Interviewer: What surface does this nanobody cover?

Designer: A mostly helical face of a type II toxin-antitoxin RelE/ParE family toxin from Bacteroidota, plus a stretch near its N-terminus. Every structure and outcome here reflects what a prediction model makes of the interface; none is a laboratory measurement.

Interviewer: The target sequence is: MNFNYTLHPAAQKEYEQSVKWYLKRSLKVASRFVQTVENGFDLICASPYLWPHKYKHYREYHLKKYPFTIVYSIEPTRNLVVIIAIYHQKRAPEKKFR

The starting nanobody is: EVQLLESGGGLVQPGGSLRLSCAASGRLFLIRRMAWFRQAPGKERELVSEIRRNGRTNYADSVKGRFTISRDNSKNTLYLQMNSLKPEDTAVYYCNANDILNAGRDGYWGQGTLVTVSS

Predicted structure:
Amino acid sequence: MNFNYTLHPAAQKEYEQSVKWYLKRSLKVASRFVQTVENGFDLICASPYLWPHKYKHYREYHLKKYPFTIVYSIEPTRNLVVIIAIYHQKRAPEKKFR
Amino acid sequence: EVQLLESGGGLVQPGGSLRLSCAASGRLFLIRRMAWFRQAPGKERELVSEIRRNGRTNYADSVKGRFTISRDNSKNTLYLQMNSLKPEDTAVYYCNANDILNAGRDGYWGQGTLVTVSS
């Protein structure tokens, strides 16, 4: 069963900031970054329980070629994945738990 | 920026078919979702169909089984195949796109193409 997803407002802002950062450097890199993140969302939604917990009910999906992690939670009764954070691995961990 | 240009509208008899096209240009890799809306005279604009970046589609109940949304990425073109057309489908059809950086905004709109279903 494929889940739907939504981004927590803070995760949306993080995503936008990262895309803008890559856009200032290279359109090609920005395009690859967006493709990688969006494919990550699709993989999570297809198999949301596949990735393990890291903290309570939050799960993490690590991007392969980028130093970013997608943090999400699952709302099973709503068939919904909530994207909590899209954070750079060098940032403080408290930003990934909302 | 994204620009959208619709084409393919016209006059068609009930039961007929028509294929709408929406040519997209600009910074397209940012697009998360594209859609067709329609507005009949005196009515509010309504969603007809949408397609997400991953190919997932959605349809208004009134068009399910009759309309098919699709996308050709090599031509940067969104399509709406409309079969078994009814007079109730008469409207101006608009192409719409939303991108990652403008979440919560109205998105980008084309100018529209008129579809008239009449005897």
């Amino acid at each position: 069963m494929n889940f739907n997803y939504t981004l927590h407002p803070a995760a949306q802002k993080e995503y936008e900031q990262s895309v803008k950062w890559y856009l200032k450097r290279s359109l090609k890199v920005a395009s690859r970054f967006v493709q990688t993140v969006e494919n990550g969302f699709d993989l999570i939604c297809a198999s949301p329980y596949l990735w393990p917990h890291k903290y309570k009910h939050y799960r993490e999906y690590h991007l392969k070629k980028y130093p970013f992690t997608i943090v999400y939670s699952i709302e099973p009764t709503r068939n919904l994945v909530v994207i909590i954070a899209i954070y750079h691995q060098k940032r403080a961990p408290e930003k990934k738990f909302r | 920026e994204v620009q959208l240009l619709e084409s393919g509208g016209g006059l068609v008899q009930p039961g007929g078919s028509l294929r709408l096209s929406c040519a997209a240009s600009g910074r397209l890799f940012l697009i998360r979702r594209m859609a067709w809306f329609r507005q009949a005279p005196g009515k509010e604009r309504e969603l007809v169909s949408e397609i997400r970046r991953n190919g997932r589609t959605n349809y208004a109940d009134s068009v399910k089984g009759r309309f098919t949304i699709s996308r050709d990425n090599s031509k940067n073109t969104l399509y709406l195949q409309m079969n078994s057309l009814k007079p109730e489908d008469t409207a101006v059809y608009y192409c719409n796109a939303n991108d990652i950086l403008n979440a919560g905004r109205d998105g980008y709109w084309g100018q529209g193409t008129l579809v008239t279903v009449s005897s």

Numbering runs sequentially along each chain, not by an antibody scheme, and the parent is the best design so far. Is L30I+R56P+I100L a gain or a loss?

Designer: Binder Leu30 grazes target Val19 and Val34, Arg56 meets target Asn2 and Phe3, and Ile100 touches target Gln12, Tyr15 and Val34. Seemingly a large loss, with no reliable pose predicted. Proline may distort CDR2, but the replacements cannot be separated.

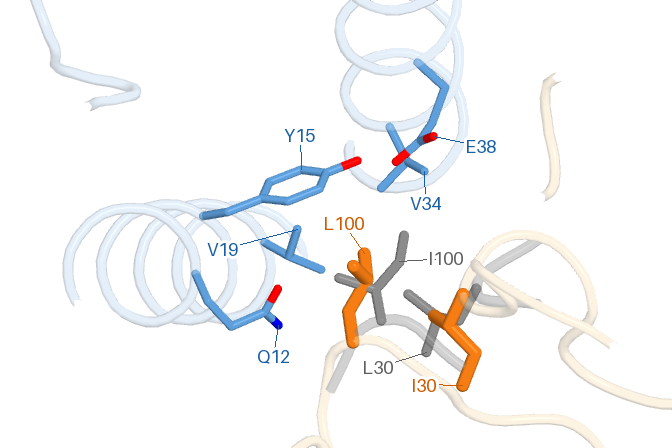
I100L and L30I, with old side chains gray, new ones orange, and target residues including Tyr15, Val19 and Val34 blue. Here and below, any dashes link polar atoms that lie close in one sampled model; the text goes by what most predictions agree on, which may be fewer bonds.

Interviewer: What's the verdict on R53F+N54Y+A103N?

Designer: Binder Arg53 rests against target Glu38, Asn54 hydrogen-bonds to target Asp42, and Ala103 touches target Gln12. Unfavourable, with much weaker predicted binding and no dependable placement. Aromatic rings may suit that acidic patch poorly.

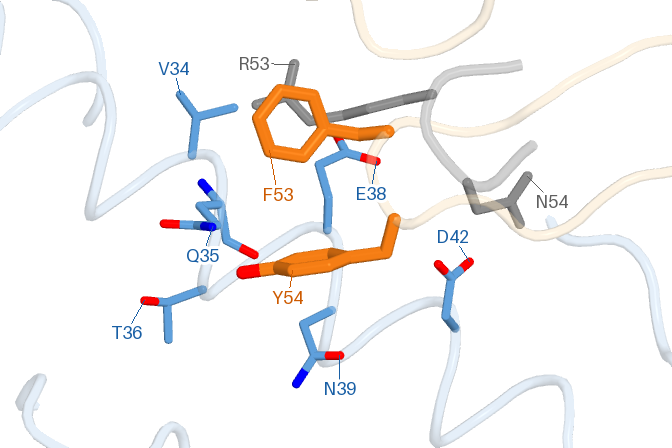
R53F and N54Y near target Glu38 and Asp42.

Interviewer: Does I100V+L101N push affinity up or down?

Designer: In CDR3, Ile100 lies against target Tyr15 and Val34, and Leu101 against target Glu16, Val19 and Lys20. Sharply down, the model predicts, and no clear pose emerges. Polar asparagine probably covers that helix less well than leucine.

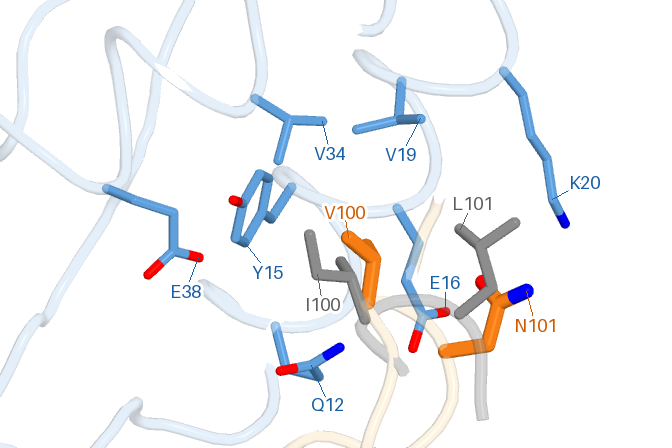
I100V and L101N near target Tyr15, Glu16, Val19 and Lys20.

Interviewer: True or false: F29M+I100L+L101T+A103E and the parent bind about equally.

Designer: Phe29 in CDR1 covers target Leu23, Leu27, Ala30, Ser31 and Val34, while the CDR3 trio lines the target helix from Gln12 to Lys20. False; predicted binding is far worse, without a convincing complex. Losing the binder's hydrophobic Leu101 may again contribute.

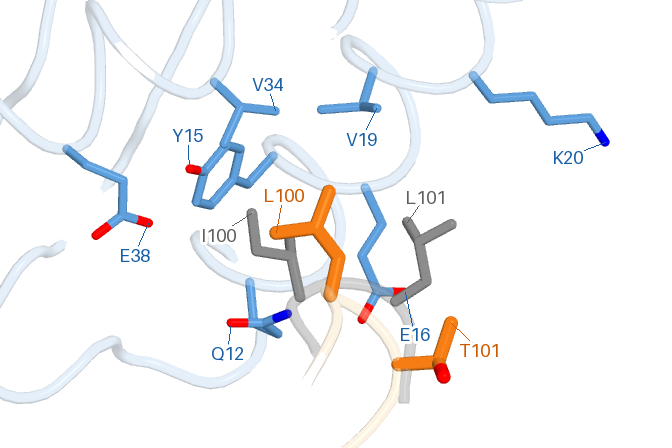
I100L and L101T beside target Tyr15, Val19 and Lys20.

Interviewer: What happens to binding with F29W+L101Y+A103H?

Designer: Binder Phe29 covers the patch around target Leu27, Leu101 the one around target Val19, and Ala103 meets target Gln12. Predicted binding stays put, so the parent stays too. Tryptophan keeps phenylalanine's partners, tyrosine retains only target Glu16, and histidine brushes Gln12. Binder Ile100 trades target Val34 for Val19, perhaps covering for the tyrosine.

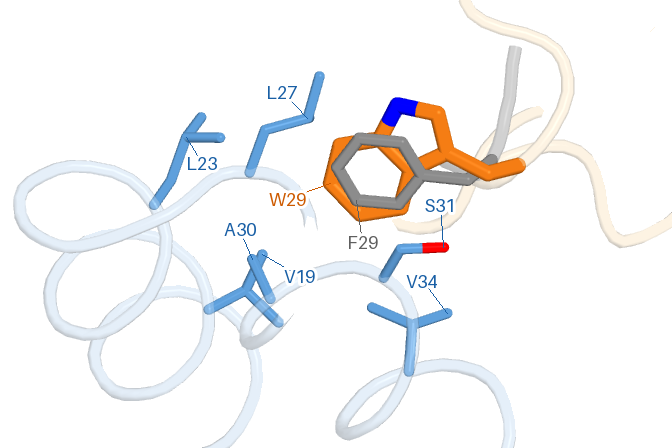
F29W with target Leu23, Leu27 and Val34.

Interviewer: Is F29I+R32Q a gain or a loss?

Designer: Phe29 sits on that largely hydrophobic patch, and its CDR1 neighbour Arg32 forms a salt bridge with target Glu38. A heavy predicted loss. The pose is uncertain, so contacts cannot explain why.

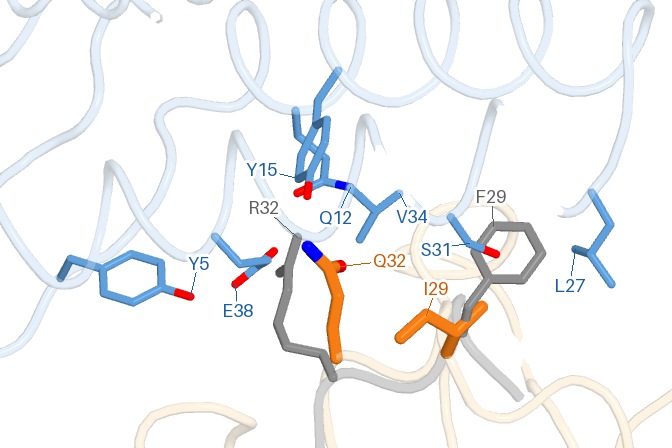
F29I and R32Q near target Leu27, Ser31 and Glu38.

Interviewer: Your verdict on F29Y+L30F+R53F+R56I?

Designer: Binder Phe29 and Leu30 lie by target Val34, Arg53 by target Glu38, and Arg56 bonds to the backbone of target Phe3. Strongly unfavourable in the prediction, with no settled pose. Removing both arginines may weaken attraction to the acidic patch.

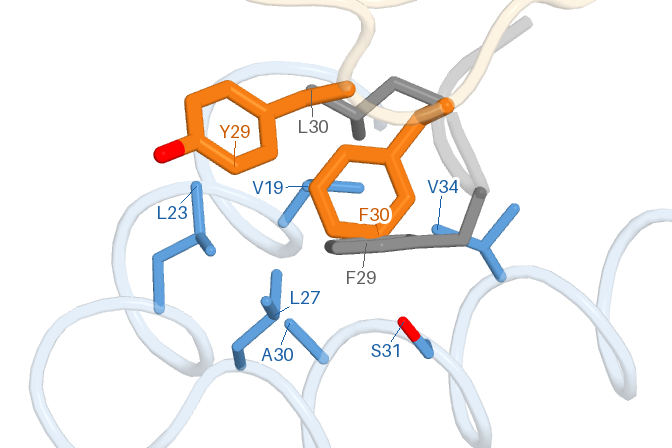
L30F and F29Y near target Val19, Leu23 and Val34.

Interviewer: Does R27A+N54Y move affinity up or down?

Designer: Binder Arg27 leans on target Leu23, and Asn54 bonds to target Asp42. Far down, by the model, which cannot place the mutant reliably. Tyrosine may be too bulky beside Asp42.

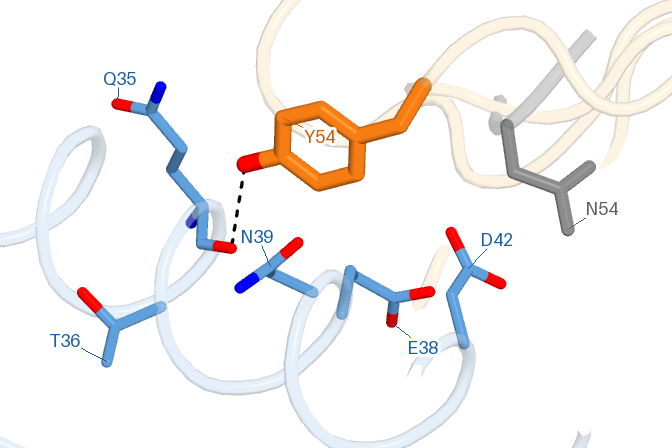
N54Y beside target Glu38, Asn39 and Asp42.

Interviewer: Claim: F29D+N54S+I100V binds about as well as the parent. True?

Designer: Binder Phe29 spans target Leu23 to Val34, Asn54 bonds to target Asp42, and Ile100 meets target Gln12, Tyr15 and Val34. False; it is predicted to bind better and becomes the parent. Asp29 touches target Leu27 and makes a backbone hydrogen bond to Ser31. Binder Ser54 keeps the Asp42 bond, and Val100 adds target Val19. Binder Leu30 now settles against target Val19, Leu23 and Ala30, possibly using room the ring vacates, though no replacement earns sole credit.

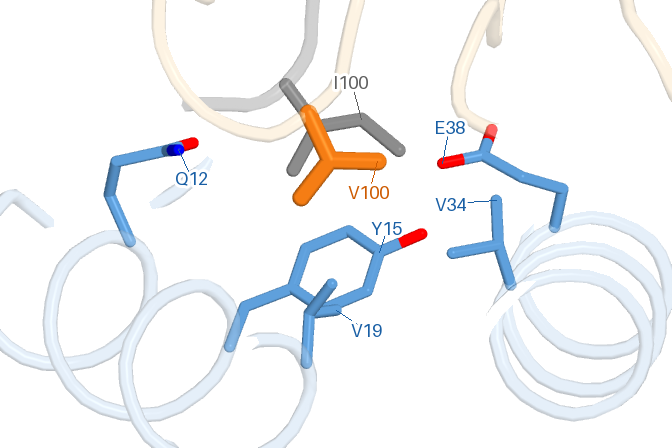
I100V among target Gln12, Tyr15, Val19 and Val34.

Interviewer: What does D29N+R32E+R53A+S54I do to binding?

Designer: In this parent, Asp29 meets target Leu27 and Ser31, Arg32 target Tyr5 and Glu38, and Ser54 target Asp42. Binder Arg53 hydrogen-bonds to target Ser31 and Gln35. Predicted binding decreases steeply, leaving no trustworthy pose. Glutamate may repel target Glu38, and alanine and isoleucine offer no side-chain hydrogen bonds.

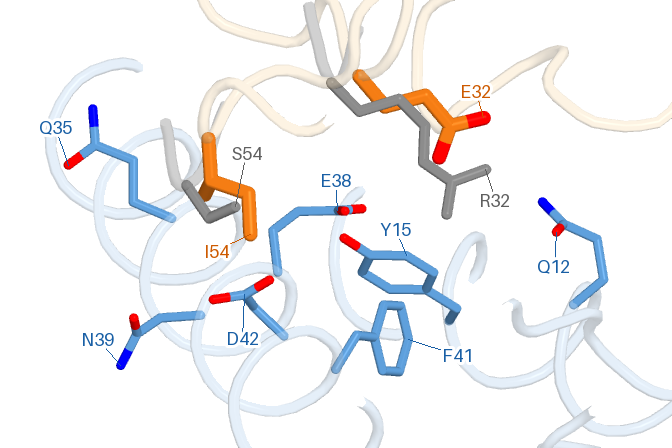
S54I and R32E near target Glu38 and Asp42.

Interviewer: Gain or loss for S54R+R56T+L101N?

Designer: Binder Ser54 and Arg56 both touch target Asp42, Arg56 also holds target Phe3, and Leu101 covers target Glu16, Val19 and Lys20. Seemingly a large loss, with the modelled complex unresolved. Crowding at binder position 54 and polarity at 101 are plausible causes.

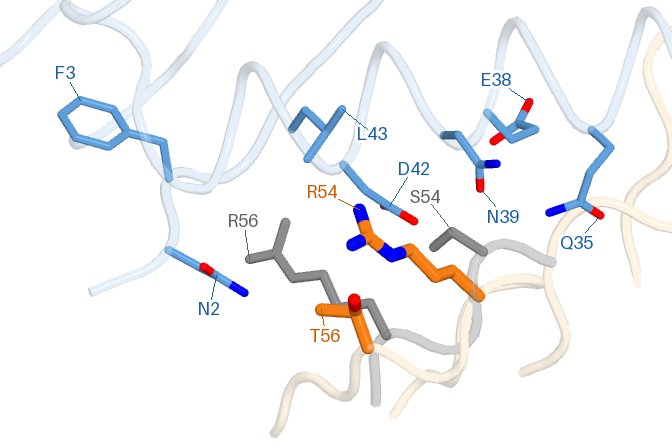
S54R and R56T near target Phe3 and Asp42.

Interviewer: What's the verdict on D29S+N98E+A103S+D106N?

Designer: Binder Asp29 meets target Leu27 and Ser31; in CDR3, Ala103 skims target Gln12, while Asn98 and Asp106 have no stable partner. Neutral: predicted binding is about unchanged, and the parent stands. Ser29 keeps the same contacts, probably because a backbone bond needs no particular side chain. The other replacements make no lasting contact.

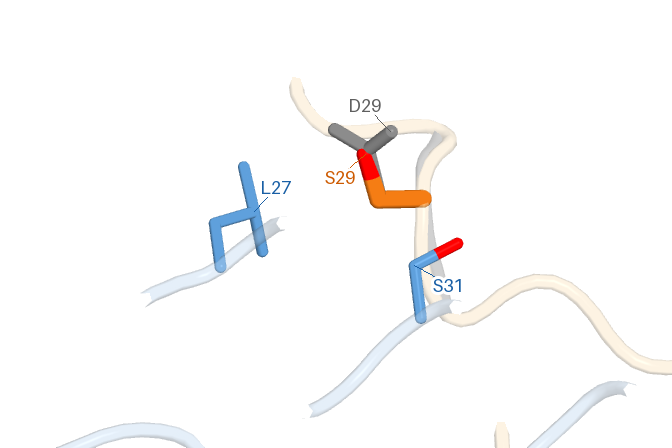
D29S beside target Leu27 and Ser31.

Interviewer: Does N98D+A103L send affinity up or down?

Designer: Binder Asn98 has no regular partner, and Ala103 only brushes target Gln12. Up, in the prediction, and both replacements carry forward. Leu103 lies against target Gln12, Tyr15 and Glu16, with a backbone bond to Glu16, although binder Val100 loses its Gln12 bond and Leu101 its Glu16 contact. Binder Asp98 still lacks a partner, so leucine's added coverage is the likelier, unproven, cause.

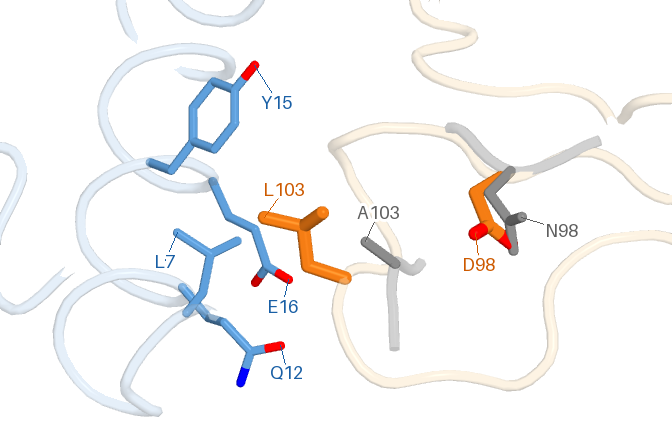
A103L and N98D with target Gln12, Tyr15 and Glu16.

Interviewer: True or false: R52E+S54T+V100L+N102I roughly matches the parent.

Designer: Binder Arg52 bonds to target Tyr5 and Ser54 to target Asp42; Val100 nestles against target Tyr15, Val19 and Val34, and Asn102 grazes target Glu16. False; expected binding is far worse, with no credible pose. Glutamate may be unwelcome near the acidic patch, and leucine may fit poorly where beta-branched residues sit well.

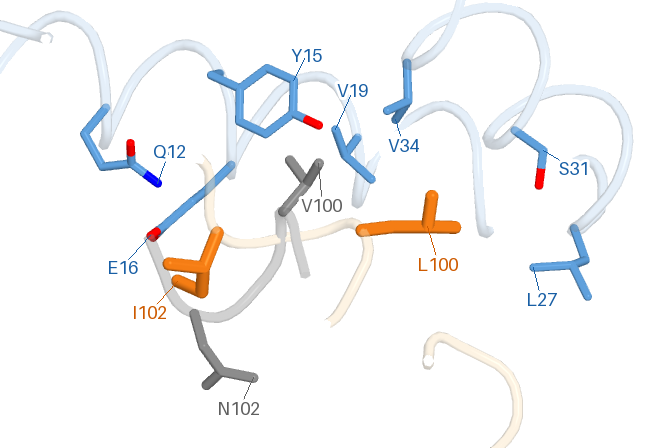
V100L and N102I near target Tyr15, Glu16 and Val19.

Interviewer: What happens with D29L+R52N+L101F+L103S?

Designer: Binder Asp29 meets target Leu27 and Ser31, Arg52 target Tyr5, Leu101 target Val19, Lys20 and Leu23, and Leu103 target Gln12, Tyr15 and Glu16. Predicted binding holds level, so the parent remains. Leu29 preserves its position's contacts, Asn52 bonds to target Asp42 instead, Phe101 adds target Glu16, and Ser103 lets go. Among other shifts, binder Arg56 forms a salt bridge with target Asp42, Val100 regains its Gln12 bond, and Leu30 leaves target Val19. Gains and losses may cancel.

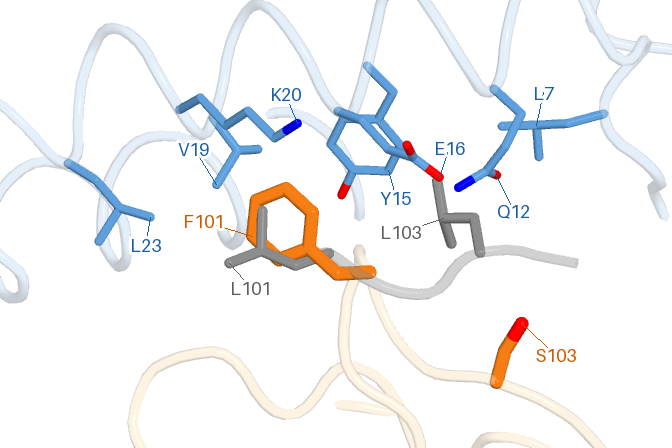
L101F and L103S along target Gln12, Glu16, Val19 and Leu23.

Interviewer: Is R32V+L101F+N102H+L103T a gain or a loss?

Designer: Binder Arg32 bonds to target Tyr5 and pairs with Glu38; the CDR3 residues run along target Gln12 to Leu23, with Asn102 hardly touching. Seemingly a gain in predicted binding, making this the parent. Val32 touches target Glu38 without a salt bridge, and Phe101 spans target Glu16, Val19, Lys20 and Leu23. Binder His102 and Thr103 lack steady partners, while Val100 recovers its bond to target Gln12 and adds Glu16. The previous mutant also has Phe101, so the ring alone may not explain this.

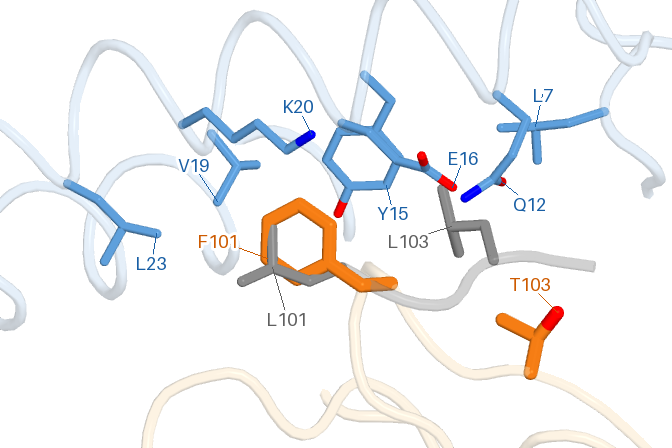
L101F and L103T along target Glu16, Val19, Lys20 and Leu23.

Interviewer: Your verdict on L30R+F101N?

Designer: Binder Leu30 covers target Val19, Leu23, Leu27 and Ala30, and Phe101 shares Val19 and Leu23. Unfavourable, with far weaker predicted binding. The nanobody sits differently, and neither new residue holds the target. Charged or polar side chains probably cannot replace that hydrophobic cover.

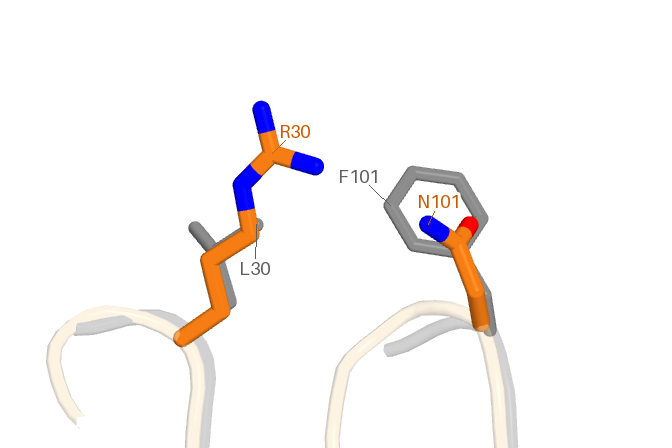
L30R and F101N, with the parent laid onto the mutant's pose.

Interviewer: Up or down for L30V+R52D+R53E?

Designer: Binder Leu30 occupies that same patch, Arg52 bonds to target Tyr5, and Arg53 reaches target Ser31, Val34, Gln35 and Glu38. Predicted affinity goes far down, with no secure placement. The new carboxylates probably repel target Glu38 and Asp42, and valine has less reach than leucine.

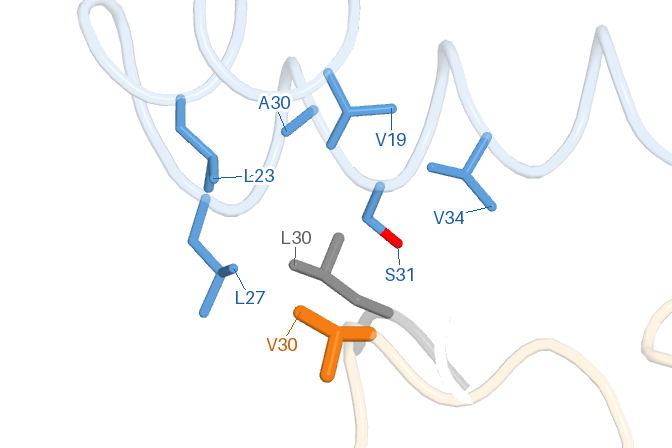
L30V laid onto the parent's pose, near target Val19, Leu23 and Leu27.

Interviewer: Claim: L30S+R53L+R56W+N58Y and the parent bind about equally. True or false?

Designer: Binder Leu30 and Arg53 hold those same contacts, Arg56 bonds to target Phe3 and Asn4 and touches Asp42, and Asn58 skims target Asn4. False; the mutant is predicted to bind far worse, its pose undetermined. It plausibly sacrifices both hydrophobic cover and hydrogen bonds.

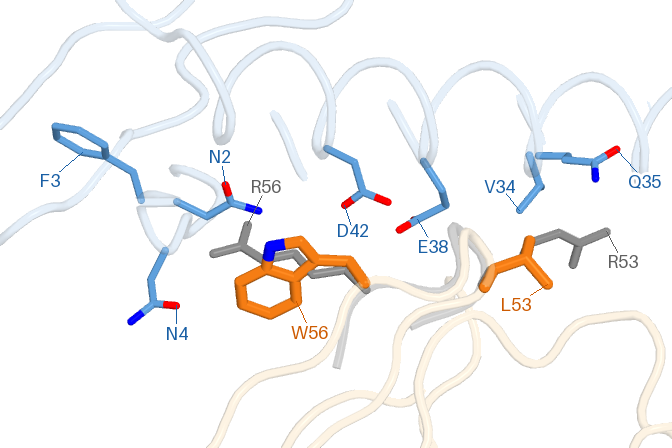
R56W and R53L near target Phe3, Asn4, Gln35 and Asp42.

Interviewer: Which design is best overall?

Designer: The one carrying F29D+R32V+N54S+N98D+I100V+L101F+N102H+A103T. It has a confidently modelled interface and is predicted to bind far better than the start.

Its sequence is: EVQLLESGGGLVQPGGSLRLSCAASGRLDLIVRMAWFRQAPGKERELVSEIRRSGRTNYADSVKGRFTISRDNSKNTLYLQMNSLKPEDTAVYYCNADDVFHTGRDGYWGQGTLVTVSS

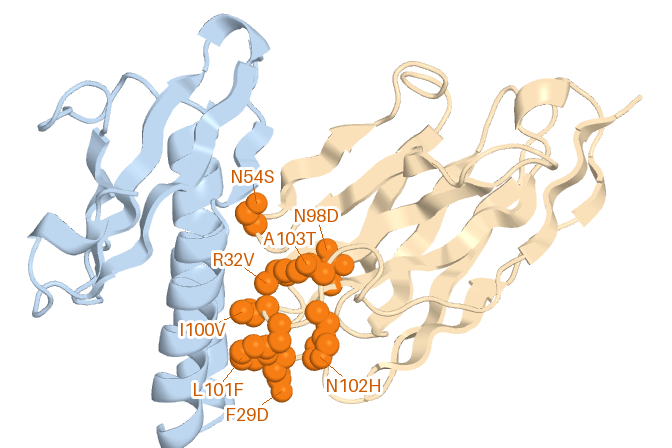
The final complex, with the target pale blue, the binder pale orange, and side chains that differ from the start as orange spheres.

Interviewer: So what does this target want from a binder?

Designer: Replacements always come in groups here, so each preference is an inference. The predictions favor hydrophobic cover over target Tyr15, Val19, Leu23, Leu27 and Val34. On the binder, that means leucine at 30, valine or isoleucine at 100, and leucine or an aromatic ring at 101.

They also favor binder Arg53 against target Ser31, Gln35 and Glu38, Arg52 and Arg56 toward the target's N-terminal stretch, and a small polar residue, serine or asparagine, at 54 beside target Asp42. Asparagine can serve at binder position 52, positions 29 and 103 accept varied side chains, and the salt bridge at 32 is dispensable.

What they disfavor in the binder is replacing Leu30, Arg53 or Arg56, acidic residues at 32, 52 or 53, bulky or beta-branched ones at 54, leucine at 100, and small polar ones at 101.